Side-chain substitutions in a nanobody against DinB

The target is the damage-inducible protein DinB from Pseudomonadota.

Target sequence: MLLSQFQYKQWSDQRMLNAIQQIDQGKFAEQYAFICQQLNHMLIIEDLFRARLKQQKQPHPKTNSEIVPDFKQLALRLTHSDEDYLDYVQQIQCQQLEQFIDFTFTDQQKGSMQIQEILFHIINHGSYHRGSIARALDQAGVTHPADSYTMFLHVTQHQRREGLAG

Starting nanobody, numbered sequentially along the chain: QVQLQESGGGLVQPGGSLRLSCAASGFTFNSNIMSWVRQAPGEGREWVSFISNGGTFTYYADSVKGRFTIARDNVKNTLYLLMDSLKSDDTAVYYCAKFEQTGDYGQTEYWGQGTQVTVSS

The structures and binding effects here are model predictions, so experiments might show something different.

Round 1. Asparagine goes in place of Thr56, a CDR2 residue that hydrogen-bonds to the target's Gln14 and, through its backbone, to Asn18. Within the binder, this change makes little difference to predicted affinity, and threonine stays. Asparagine keeps only the backbone bond, while the binder's Tyr105 gains contact with the target's Pro59. The Gln14 bond may be dispensable, or the gain may offset its loss.

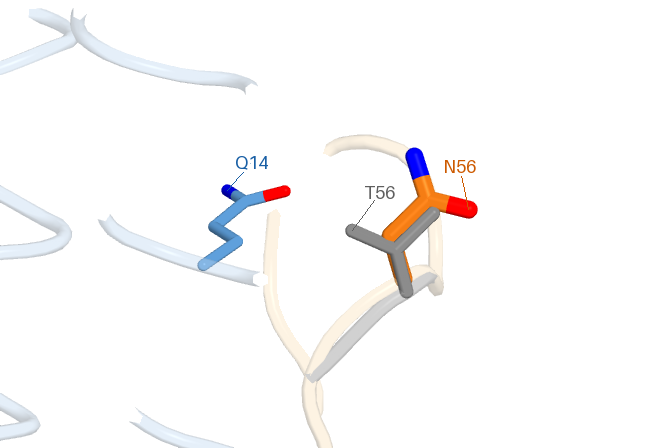
Asparagine (orange) in place of Thr56 (gray), with the target's Gln14 (blue). Only one of the repeated predictions is pictured each time, with dashes for its possible hydrogen bonds; the text counts only contacts that most of the models share.

Round 2. Leucine goes in place of Phe50, whose ring in CDR2 rests on the target's Ala75 and Leu76. The prediction: likely a far poorer binder than the best design so far. Phenylalanine stays. The variant has no reliable modelled placement, but a smaller, branched side chain may cover this nonpolar patch of helix less well than a flat ring.

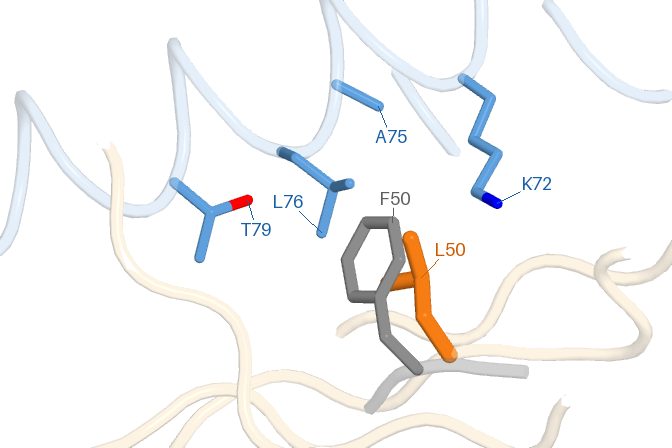
Leucine in place of Phe50, with the target's Lys72, Ala75, Leu76 and Thr79.

Round 3. Asparagine goes in place of Ile33, a CDR1 residue nestled against the target's Leu76, Thr79 and His80. Placed in the best design so far, it shifts predicted binding very unfavorably and is dropped. Its contacts are uncertain. A polar amide probably pays to shed water here without replacing isoleucine's hydrophobic packing.

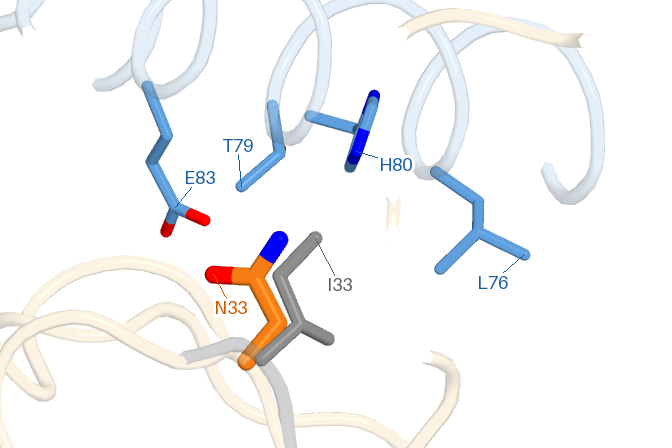
Asparagine in place of Ile33, overlaid on the earlier pose, with the target's Leu76, Thr79 and His80.

Round 4. Aspartate goes in place of Ile33, the same CDR1 neighbor of the target's Leu76, Thr79 and His80. The change greatly decreases the binder's computed affinity, so isoleucine remains. No dependable complex emerges. Burying a charge is likely costly, and the target's nearby Glu83 could add repulsion.

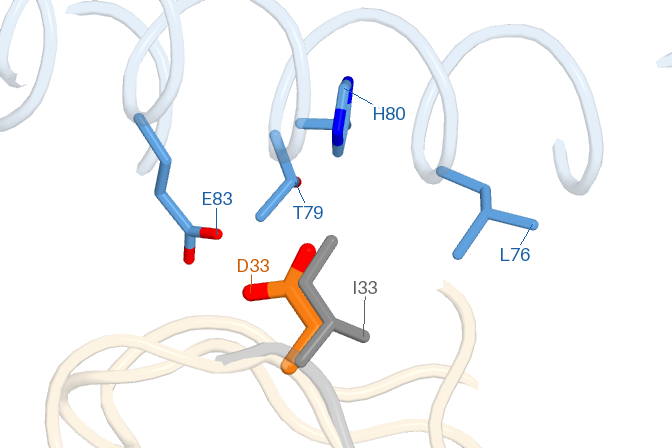
Aspartate in place of Ile33, overlaid on the earlier pose, with the target's Leu76, Thr79, His80 and Glu83.

Round 5. Tryptophan goes in place of Phe99, which reaches from CDR3 to the target's Leu76 and His80. The result is predicted to be a better binder than the best design so far, and tryptophan is carried forward. It touches the same residues, so the benefit may come from a broader ring covering them more fully.

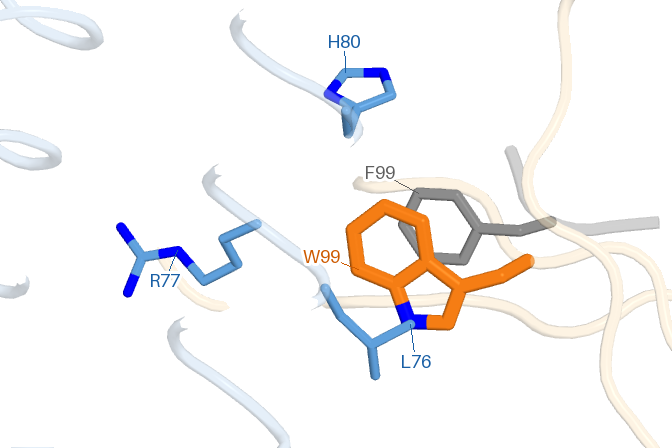
Tryptophan in place of Phe99, with the target's Leu76, Arg77 and His80.

Round 6. Proline goes in place of Phe50, the CDR2 ring lying over the target's Ala75 and Leu76. In the best design so far, it shifts modelled binding sharply for the worse and is discarded. How this variant would sit is unclear. Like leucine, proline gives up the aromatic surface, and it may also distort the binder's strand.

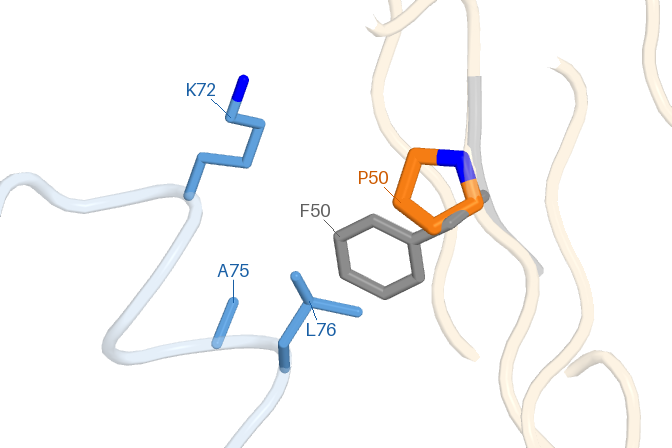
Proline in place of Phe50, overlaid on the earlier pose, with the target's Lys72, Ala75 and Leu76.

Round 7. Tyrosine goes in place of Trp99, the CDR3 residue now covering the target's Leu76 and His80. This change does not appreciably alter the binder's predicted affinity, and tryptophan is retained. Tyrosine keeps both contacts, and the backbone of the binder's Asp104 gains a hydrogen bond to the target's Arg77. The site seems to accept either large aromatic side chain.

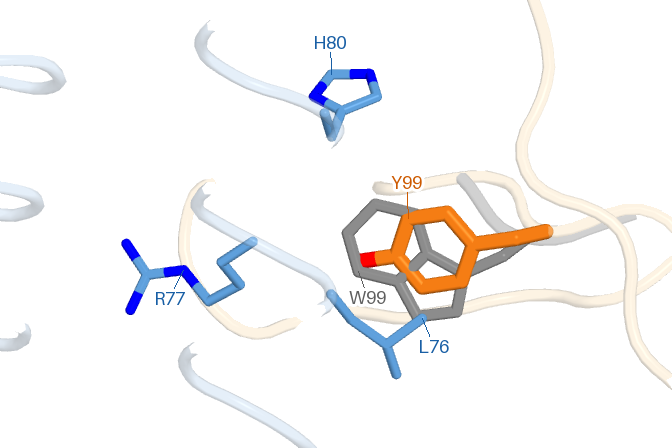
Tyrosine in place of Trp99, with the target's Leu76, Arg77 and His80.

Round 8. Valine goes in place of Phe57, a CDR2 residue that touches the target's Gln14, Leu17, Asn18, Gln21, Phe71 and Ala75. The computed verdict: likely a much poorer binder than the best design so far. Phenylalanine is kept. The variant cannot be placed with confidence, but valine is presumably too short to bridge these helical stretches.

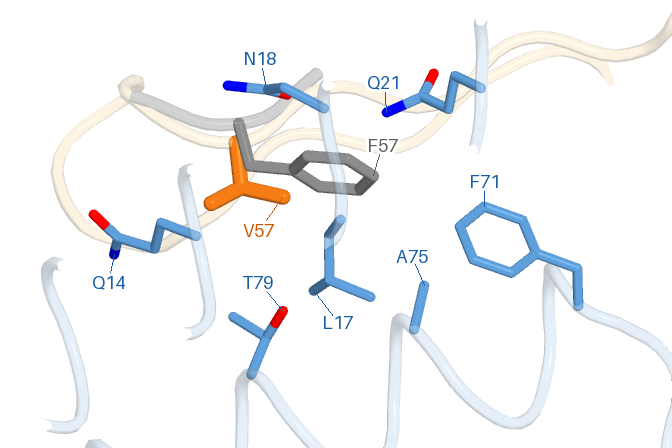
Valine in place of Phe57, with the target's Gln14, Leu17, Asn18, Gln21, Phe71 and Ala75.

Round 9. Leucine goes in place of Ile33, where CDR1 meets the target's Leu76, Thr79 and His80. Introduced into the best design so far, it causes a large unfavorable shift in predicted binding and is set aside. No trustworthy contacts can be read. Since these isomers share size and hydrophobicity, isoleucine's branching next to the backbone probably matters to the fit.

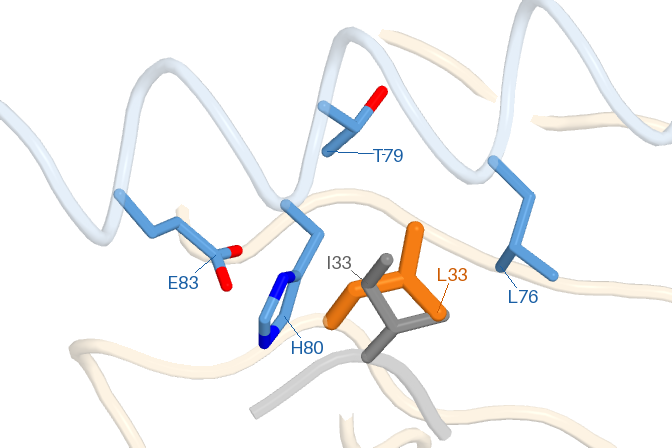
Leucine in place of Ile33, with the target's Leu76, Thr79 and His80.

Round 10. Histidine goes in place of Trp99, the CDR3 ring against the target's Leu76 and His80. The substitution decreases the binder's expected affinity, so tryptophan stays. Histidine reaches Leu76 but not His80, and the binder's Asp104 and Gln107 lose their respective contacts with the target's Pro59 and Gln73. A smaller, more polar ring appears unable to span this patch.

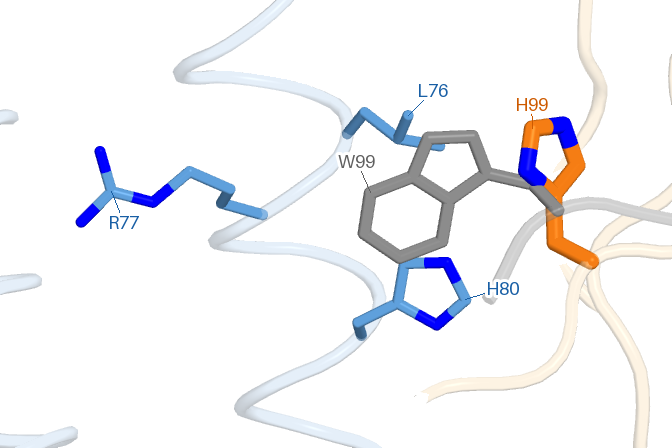
Histidine in place of Trp99, with the target's Leu76, Arg77 and His80.

Round 11. Tyrosine goes in place of Ile33, the CDR1 contact for the target's Leu76, Thr79 and His80. The variant is modelled as a far poorer binder than the best design so far, and isoleucine remains. Its arrangement on the target is uncertain, though the bulky ring plausibly crowds a space that isoleucine fits closely.

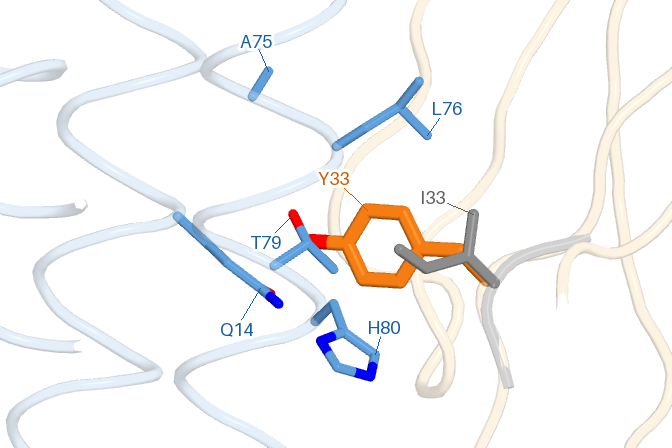
Tyrosine in place of Ile33, overlaid on the earlier pose, with the target's Ala75, Leu76, Thr79 and His80.

Round 12. Proline goes in place of Gly103, a CDR3 residue with no persistent target contact. Placed in the best design so far, it shifts predicted binding very favorably and is carried forward. Proline makes no lasting contact either, but the binder's Gln101 now hydrogen-bonds to the target's Arg50, and the binder's Tyr105 meets the target's Asp47 and bonds to the backbone of Ala51. The binder's Thr56, Phe57 and Asp104 lose contact with the target's Asn18, Phe71 and Pro59, respectively. Replacing flexible glycine probably stiffens the loop in a shape that presents its side chains well.

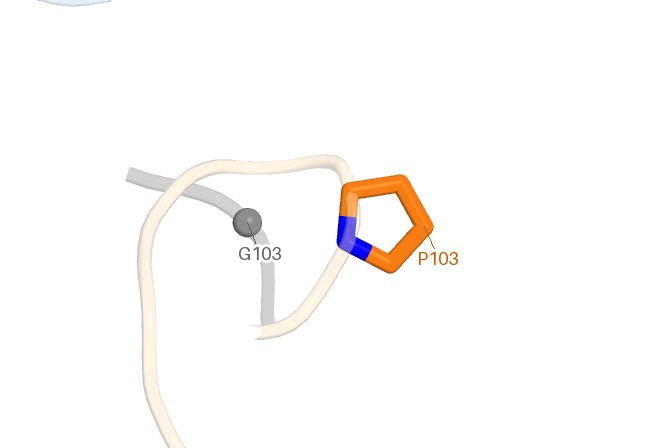
Proline in place of Gly103, with the earlier binder overlaid on the new pose.

Round 13. Arginine goes in place of Gln101, a CDR3 residue that hydrogen-bonds to the target's Arg50 and His80 and leans on the latter. The change greatly decreases the binder's predicted affinity and is dropped. Arginine still touches His80, but loses both bonds and brings a positive charge near Arg50, suggesting repulsion. The binder's Tyr105 also gives up its round 12 gains, although Thr56 and Phe57 recover their earlier contacts.

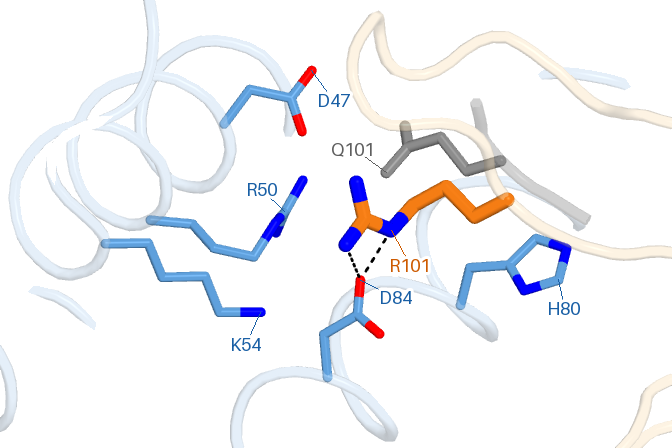
Arginine in place of Gln101, with the target's Asp47, Arg50, Lys54, His80 and Asp84.

Round 14. Phenylalanine goes in place of Gln107, whose amide in CDR3 hydrogen-bonds to the target's Gln73. The prediction: likely a much poorer binder than the best design so far. Glutamine stays. The ring finds no consistent partner on the target, so it seems to sacrifice a useful polar link for nothing in return.

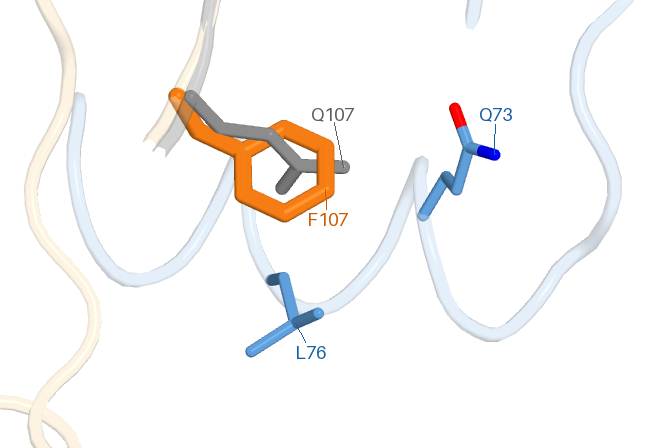
Phenylalanine in place of Gln107, with the target's Gln73 and Leu76.

Round 15. Methionine goes in place of Tyr59, a CDR2 residue lying against the target's Gln21, Phe71 and Lys72. Added to the best design so far, it shifts computed binding favorably and is carried forward. Methionine keeps the same partners, while the binder's Phe57 leaves the target's Gln21 and Ala75, and the binder's Thr58 loses its backbone bond to Gln21. These contacts do not explain the gain, though a flexible nonpolar chain may fit more snugly.

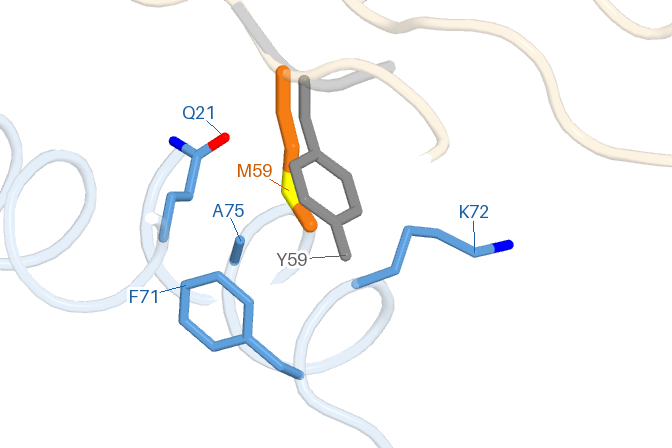
Methionine in place of Tyr59, with the target's Gln21, Phe71, Lys72 and Ala75.

Round 16. Serine goes in place of Met59, now the CDR2 contact for the target's Gln21, Phe71 and Lys72. This substitution sharply decreases the binder's modelled affinity, so methionine is retained. Serine only hydrogen-bonds to Gln21, and the binder's Phe57 and Thr58 regain the contacts lost in round 15. Apparently none of this replaces a larger side chain's packing at position 59.

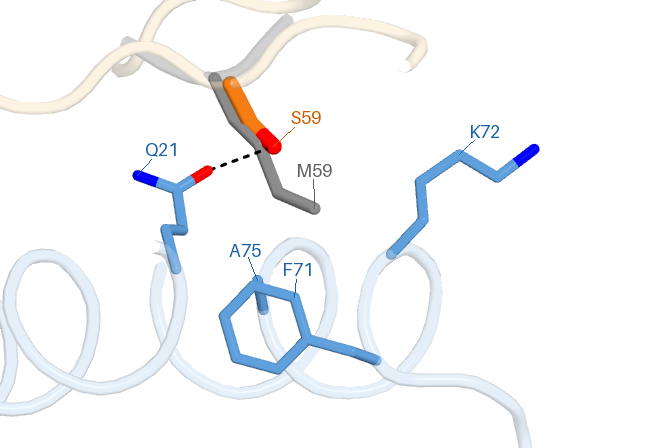
Serine in place of Met59, with the target's Gln21, Phe71, Lys72 and Ala75.

Round 17. Methionine goes in place of Gln107, the CDR3 hydrogen-bond partner of the target's Gln73. The variant is expected to be a poorer binder than the best design so far, and glutamine remains. Methionine trades that bond for packing against the target's Arg77 and His80, while the binder's Trp99 loses His80. The binder also gains hydrogen bonds from Ser31 and Asn53 to the target's Glu83, replacing Asn53's packing there, and from Thr56 to the target's Asn18. The losses seem to outweigh these gains.

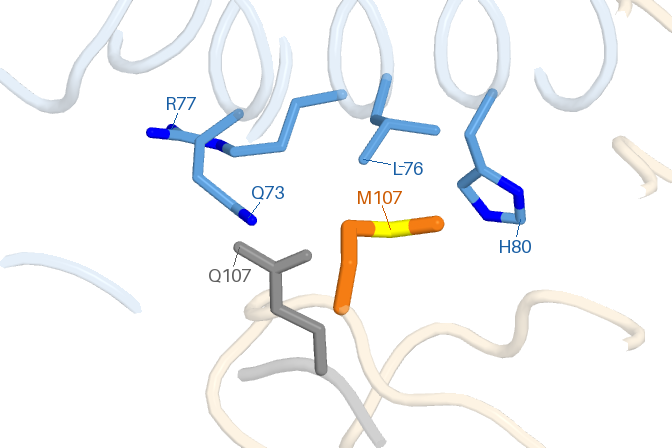
Methionine in place of Gln107, with the target's Gln73, Leu76, Arg77 and His80.

The best design overall carries methionine in place of Tyr59, tryptophan in place of Phe99 and proline in place of Gly103. It is predicted to bind far better than the starting nanobody, with a confidently modelled interface.

Final sequence: QVQLQESGGGLVQPGGSLRLSCAASGFTFNSNIMSWVRQAPGEGREWVSFISNGGTFTMYADSVKGRFTIARDNVKNTLYLLMDSLKSDDTAVYYCAKWEQTPDYGQTEYWGQGTQVTVSS

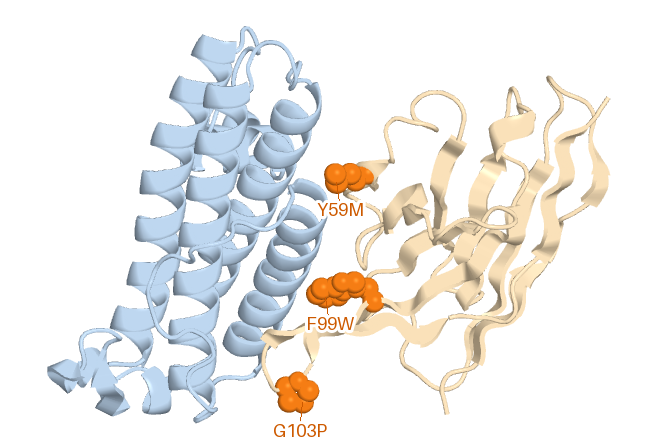
The final complex, with the target pale blue, the binder pale orange and the substituted side chains as orange spheres.

Against DinB, the predictions favor close nonpolar packing along the target helix bearing Ala75, Leu76, Thr79 and His80. In the binder, that means isoleucine at 33, where even leucine fares badly, phenylalanine at 50, and tryptophan or tyrosine at 99. Phenylalanine at 57 and methionine at 59 extend the packing toward the target's Leu17, Gln21 and Phe71.

Around this core, the predictions favor glutamines at binder positions 101 and 107, the first bonding to the target's Arg50 and His80 and the second to its Gln73. They also favor proline at 103, probably for shaping CDR3, and accept threonine or asparagine at 56. They disfavor small replacements for the binder's core side chains, a different shape or polarity at 33, nonpolar residues at 107, and a positive charge facing the target's Arg50.